A binder for this helix-turn-helix protein from an unclassified Pelotomaculum faces a chemically mixed surface. Nonpolar side chains lie among acids and bases, so it must cover the greasy parts without leaving buried charges short of partners. The binder here was a nanobody, and its residues are numbered sequentially along the chain. All the structures and binding outcomes that follow were computed, and none was measured.

Target sequence: MTVIELCRRAKGLSGVQLAKNLNLSRVVVSKIETGHKTWPRLRRDVSEALGVNEDVLFDETGRARVVPESELLKLLITKVN

Starting nanobody: QVQLVESGGGLVQAGGSLRLSCAASGFIDRIGAVHWYRQAPGKEREWVAAINTRRGTTHYADSVKGRFTISRDNAKNTVYLQMNSLKPEDTAVYYCNVWVDLDPYTILDYWGQGTQVTVSA

The two are predicted to dock like this:
């Protein structure tokens, strides 16, 4: 699972809704979330739509970061009571 | 630590308007976007709108597009949701939400306590 997909799901956004927010097809969002190479404006737009810095979402090659199995347990959602 | 306080809710007749505020305080430097959600009784929480805090880019759910406008006042660390042409189906508790990203695998999820919006027929 990529950090992008995890963040989108945690925000309660469907792939269709994220595609609408980015003015892209759902197929293109699926490609972004599965680690296809991206370009600078697309990375900025994804970062803006999710409210997460690009370096959290994308690696140095412009591909979506994969969440390592050991890190899946460290994704912390802390709700302030 | 981040605190969010929603305000501006109330009772309004259909066709009316309200402006909600989400005031943020605390360690707000790493807030990238502010999201509004709403939850009607007996329904799942649904996403409504978002604004990016750096570039001001806005996004809307189809159900509110054209009626709601999200905006920001950076000097006050406050985001607004202007709700026009209100309908009874807009009745819900409205919440603002932010994420603070500490690193690729640590994201803190902050919510306000919510503000009630009631739209009478």
């Amino acid at each position: 699972m990529t950090v992008i997909e995890l963040c989108r799901r945690a925000k309660g956004l469907s792939g269709v809704q994220l595609a609408k927010n980015l003015n892209l097809s759902r197929v293109v969002v699926s490609k972004i979330e599965t680690g296809h190479k991206t370009w600078p404006r697309l990375r900025r737009d994804v970062s803006e739509a999710l409210g997460v810095n690009e370096d959290v979402l994308f690696d140095e090659t412009g591909r979506a970061r994969v969440v390592p199995e050991s890190e899946l347990l460290k994704l912390l959602i802390t709700k302030v009571n | 630590q981040v605190q969010l306080v929603e305000s501006g809710g109330g009772l309004v007749q259909a066709g009316g308007s309200l402006r909600l505020s989400c005031a943020a305080s605390g360690f707000i430097d790493r807030i990238g976007a502010v999201h509004w959600y709403r939850q009607a009784p007996g329904k799942e929480r649904e996403w409504v709108a978002a604004i990016n805090t750096r570039r001001g880019t806005t996004h809307y759910a189809d159900s509110v597009k054209g009626r709601f406008t999200i905006s920001r006042d950076n000097a006050k660390n406050t985001v607004y949701l202007q709700m026009n042409s209100l309908k009874p189906e807009d009745t819900a508790v409205y919440y603002c939400n932010v994420w603070v990203d500490l690193d690729p695998y640590t994201i803190l999820d902050y919510w306000g306590q919510g503000t009630q919006v009631t739209v009478s027929a």

In the starting model, the nanobody's H35, Y37, N97 and W99 gathered around target K11. CDR2 faced target E48 and N21, while CDR3 ran from target V52 to the C-terminal tail. Each mutant was made from the current lead, initially this design, and compared with it.

The first mutant, W99->F in CDR3, ranked better and became the current lead. Phenylalanine lay against the same target residues as tryptophan had: C7, A10, K11 and V52. Elsewhere, binder I107 reached target V56, and binder R45 moved away from the like charge of target K79. The smaller ring may have fitted this largely nonpolar patch more comfortably.

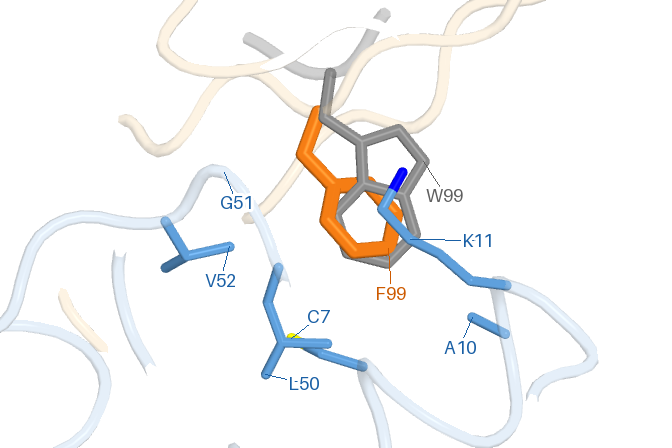
W99->F beside target C7, A10, K11 and V52, with the old side chain gray, the new one orange and target residues blue. Each close-up shows one of several predicted models, with close polar atoms joined by dashes; the description keeps to bonds found in a majority of the models.

D101->N, also in CDR3, was predicted to be harmless, but brought no gain and was not kept. Aspartate had hydrogen-bonded to both the side chain and backbone of target N53. Asparagine bonded to the backbones of target G51 and N53 and gave up contact with V56. A similarly sized polar group apparently served without the charge.

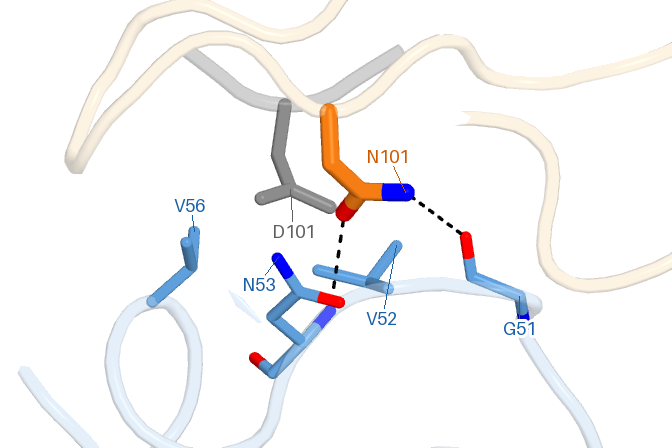
D101->N with target G51, V52, N53 and V56.

With F99->L came a large predicted loss. The ring had rested on target C7, A10, K11 and V52, whereas the leucine mutant could not be placed reliably on the target. Leucine is also hydrophobic, so the patch probably needed the breadth of a flat ring as well.

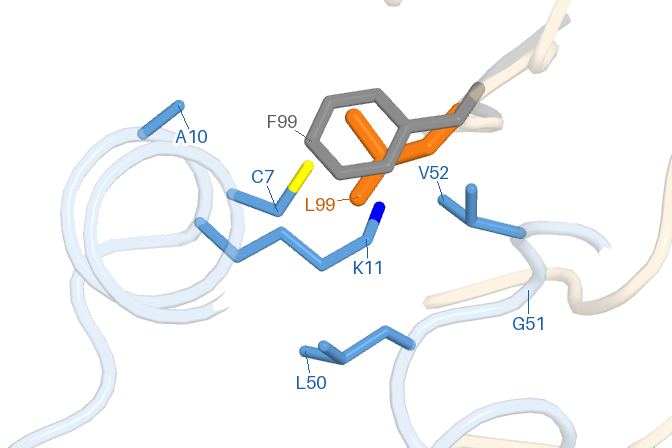
F99->L laid onto the earlier design's pose, near target C7, A10, K11 and V52.

The CDR3 change P104->R ranked better and was carried forward. Proline had touched target V56 and R65; arginine touched only R65, bringing two positive charges together, which hardly explains a gain. Binder W111 also acquired a backbone hydrogen bond to target N81, while binder Y105 and I107 lost some contacts. Removing proline may have let the loop settle differently.

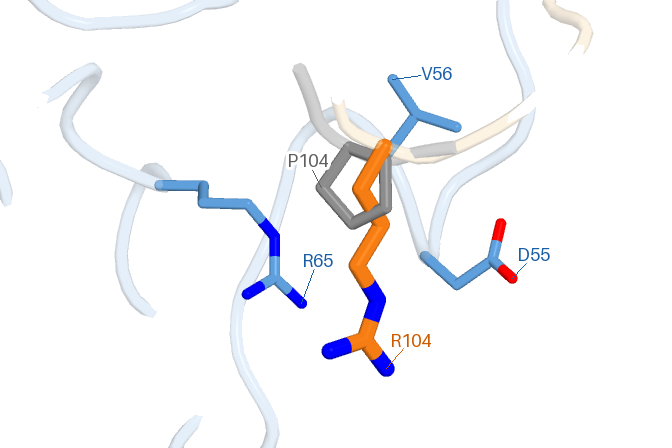
P104->R with target D55, V56 and R65.

Combining F99->Y with D109->Q ranked far worse. The lead's F99 had covered target C7, K11 and V52, and its D109 had lain against target I77 and bonded backbone to backbone with T78. The mutant gave no dependable binding geometry. Either a hydroxyl in a nonpolar patch or a longer, uncharged residue at 109 could have been responsible.

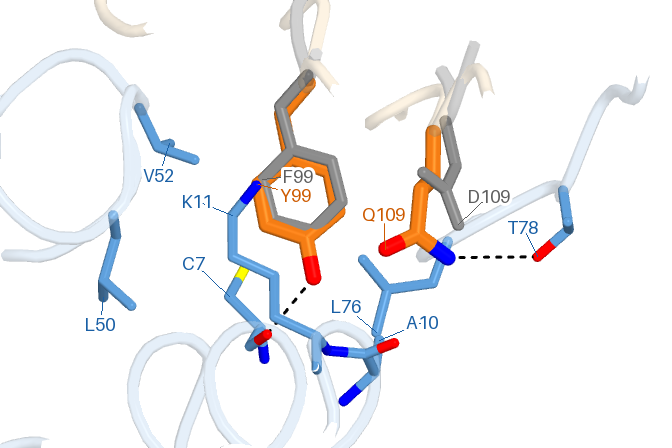
F99->Y and D109->Q with target C7, A10, K11, V52 and T78.

Y105->F left the ranking essentially unchanged, and the current lead stood. Both rings lay against target E71, suggesting that the tyrosine hydroxyl contributed little.

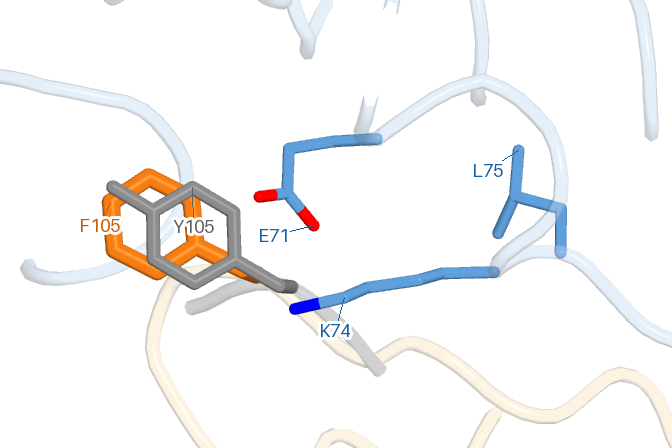
Y105->F with target E71, K74 and L75.

D103->S was likewise predicted to be harmless and was not adopted. Either side chain only grazed target V56, as expected of a peripheral loop position. The hydrogen bond from binder W111 to target N81 disappeared without evident cost, so it was unlikely to explain the earlier gain alone.

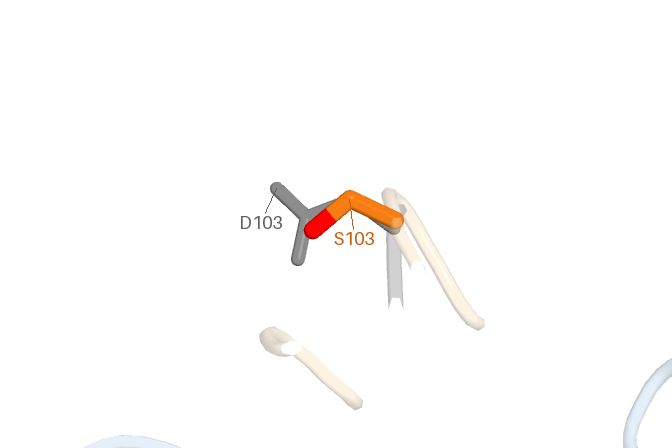
D103->S, with no target residue close enough to be drawn.

V98->Q, at the base of CDR3, was predicted to be harmful. Neither residue made more than glancing contact with target K11. Binder I107 gained contacts and the W111 bond was lost, leaving no clear explanation at the interface. Valine may have supported the loop's shape better than the flexible, polar glutamine.

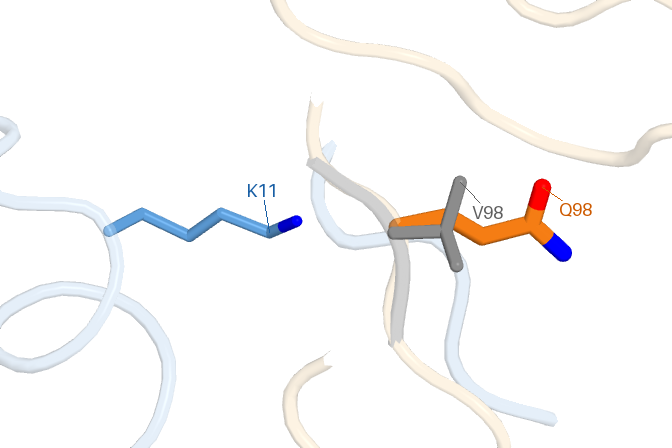
V98->Q near target K11.

The pair F99->V and T106->G produced a large predicted loss. The ring on target C7, K11 and V52 was removed along with a threonine that merely brushed target L75, and no trustworthy pose emerged. This was consistent with a need for a ring at 99, although glycine could also have loosened the loop.

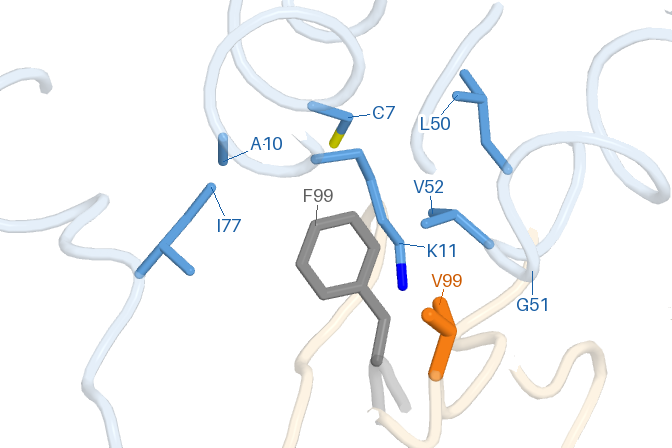
F99->V laid onto the earlier design's pose, near target C7, K11, V52 and I77.

In CDR2, T58->P together with H59->S gave a predicted gain, and this mutant became the current lead. Position 58 had no consistent target contact before or after. Serine still touched target N21 but lacked histidine's hydrogen bond to its backbone. Binder R54 gained a salt bridge to target E48 and binder I107 reached target V52, while binder N52 lost a bond to the E48 backbone. The loop may have shifted favorably, but neither change could be credited alone.

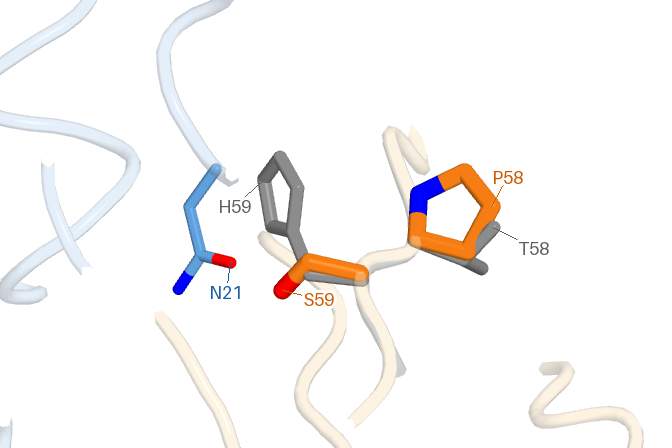
T58->P and H59->S with target N21.

D101->H with D109->Q ranked far worse. Histidine remained against target V52, N53 and V56 but made neither of aspartate's hydrogen bonds to N53. Glutamine bonded to the backbone of target A10, and its own backbone paired with target I77 and K79 instead of V80. Both the missing bonds and the altered pairing were plausible causes.

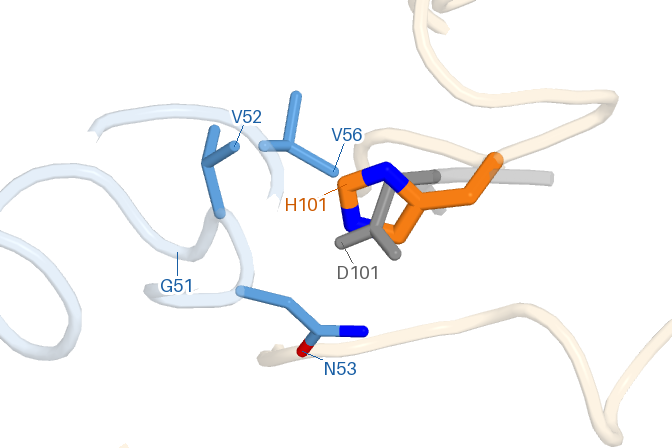
D101->H with target G51, V52, N53 and V56.

On its own, D109->E was predicted to be harmful. Aspartate had rested on target I77 with a backbone bond to V80; glutamate lost both and only skimmed target A10, T78 and K79. The charge was the same, so one extra methylene seemed enough to disturb the fit against the tail.

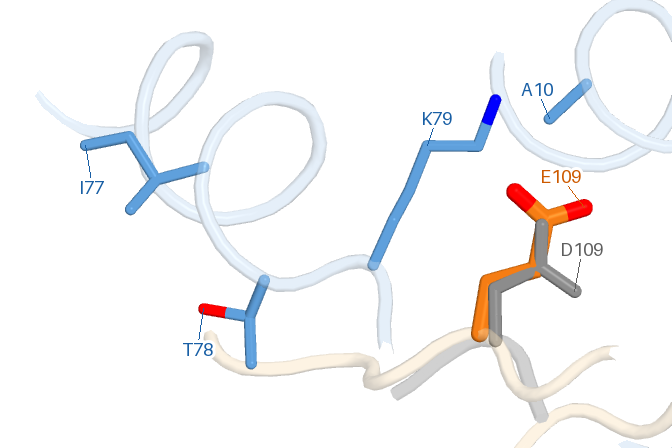
D109->E with target A10, I77, T78 and K79.

A large predicted loss followed R55->N in CDR2. Arginine had formed salt bridges with target D45 and E48, despite the nearby positive charge of target R44. Asparagine managed only a hydrogen bond to E48. It presumably lacked the reach and charge to engage both acids.

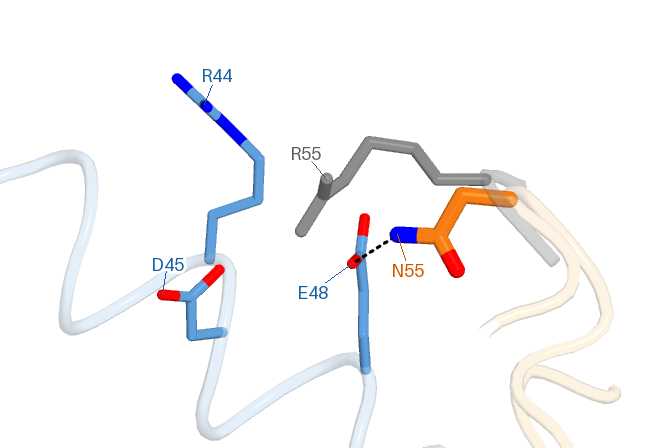
R55->N with target R44, D45 and E48.

The CDR2 mutant N52->Y also ranked far worse. Tyrosine kept asparagine's contact with target E48 and added A49, but the salt bridge from binder R54 to E48 vanished. The bulky ring may have crowded the loop where it met the acidic helix.

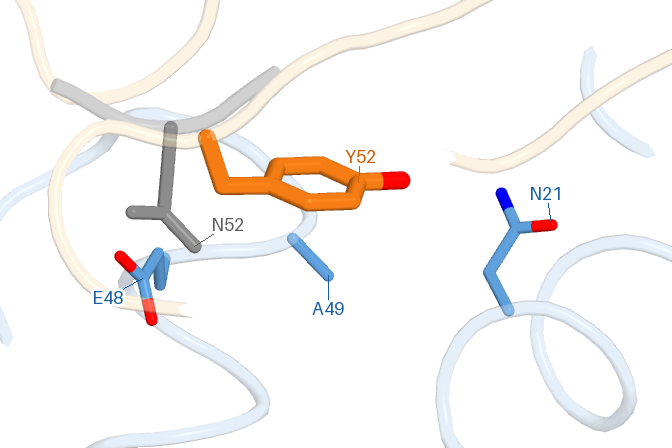
N52->Y with target N21, E48 and A49.

D109->N ranked worse. As with glutamine, aspartate's contacts with target I77 and V80 gave way to a bond to the target A10 backbone and backbone pairing with I77 and K79. More hydrogen bonds did not mean a better design. Taken with the glutamate result, this suggested that both charge and length mattered here.

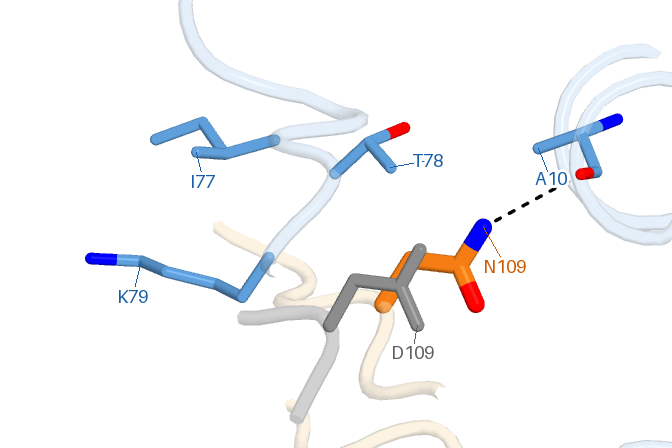
D109->N with target A10, I77, T78 and K79.

Y105->E was predicted to be harmful. The ring's contact with target E71 was lost, and glutamate scarcely reached target L75. Since phenylalanine had been tolerated, the likely causes were loss of the ring and placement of an acid near another acid.

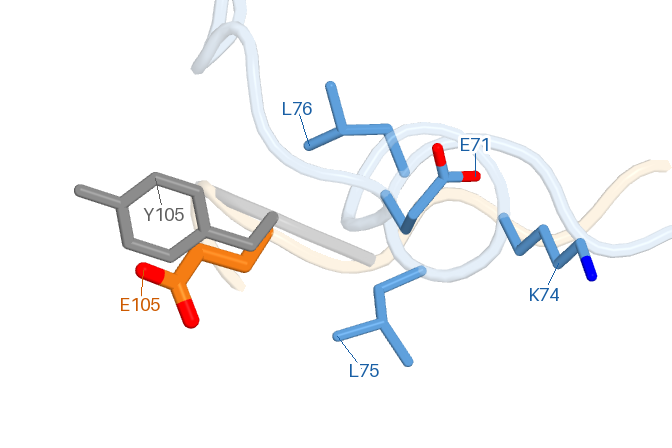
Y105->E with target E71, K74 and L75.

Making R104->F and D109->M together brought a large predicted loss. Phenylalanine removed the like-charge pairing with target R65 and added contacts with D55 and V56. Methionine touched target A10 and showed the same altered backbone pairing as the amides at 109. The salt bridge from binder R54 to target E48 also broke. The effect of F104 could not be separated from that of losing aspartate.

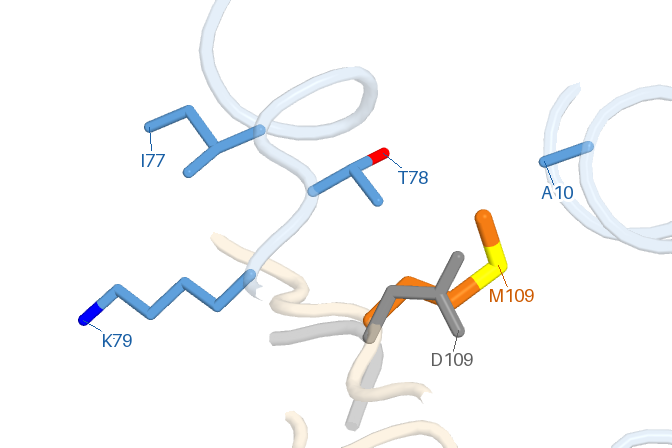
D109->M with target A10, I77, T78 and K79.

The mutant carrying S59->I and V98->I ranked far worse. I59 still touched target N21, and I98, like valine, hardly met target K11. Elsewhere, salt bridges were lost between binder R54 and target E48 and between binder R55 and target D45. Added bulk at either position may have displaced CDR2.

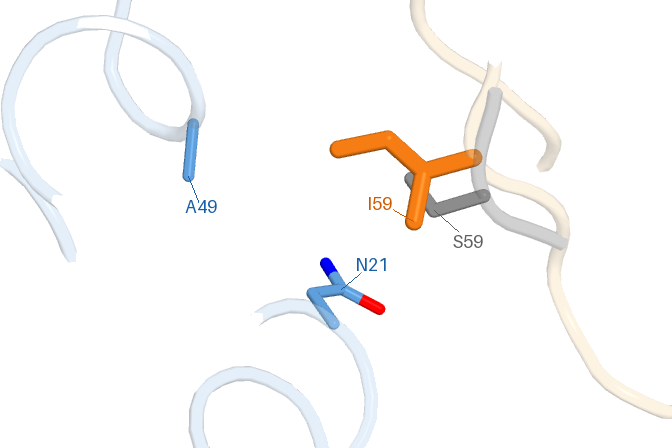
S59->I with target N21 and A49.

R54->K made no real difference to the ranking, and arginine stayed. Lysine formed no lasting target contact in place of the salt bridge to target E48. That bridge therefore seemed dispensable, and its loss alone probably did not explain the earlier declines.

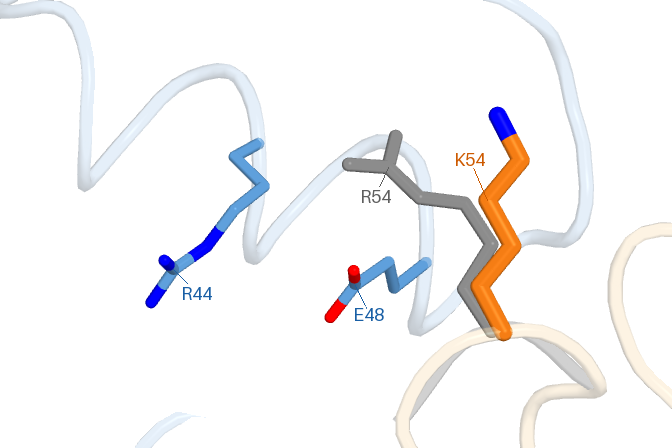
R54->K with target R44 and E48.

The best design overall carried T58->P, H59->S, W99->F and P104->R. It ranked far better than the start, and its interface was predicted with moderate confidence.

Final nanobody: QVQLVESGGGLVQAGGSLRLSCAASGFIDRIGAVHWYRQAPGKEREWVAAINTRRGTPSYADSVKGRFTISRDNAKNTVYLQMNSLKPEDTAVYYCNVFVDLDRYTILDYWGQGTQVTVSA

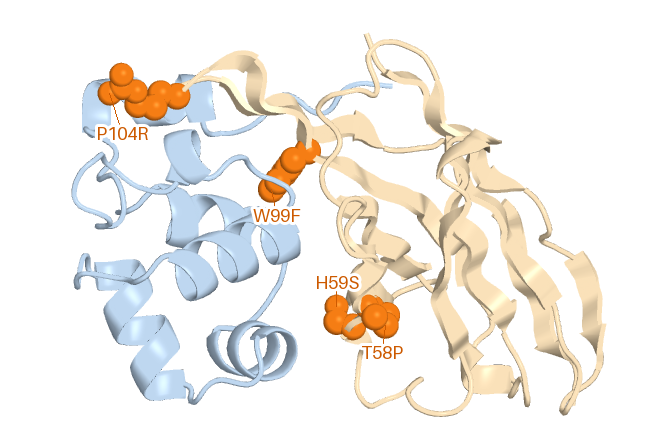
The final complex, with the target pale blue, the binder pale orange and side chains that differ from the start as orange spheres.

For this target, the predictions favored phenylalanine at binder position 99, covering target C7, K11, V52 and I77, and arginine at 55, bridging target D45 and E48. They favored aspartate at 109 against the target's tail, an aromatic ring at 105 beside target E71, and a small hydrogen-bonding residue at 101 facing target N53. Arginine was preferred to proline at 104, and P58 with S59 was favored as a pair. Binder H35, Y37 and N97 remained around target K11 but were never varied, while positions 54 and 103 tolerated the changes tried.

The predictions argued against trading the ring at 99 for an aliphatic side chain, shortening and neutralizing R55, or lengthening or neutralizing D109. They also disfavored a bulky ring at 52, glutamine at 98 and an acid at 105.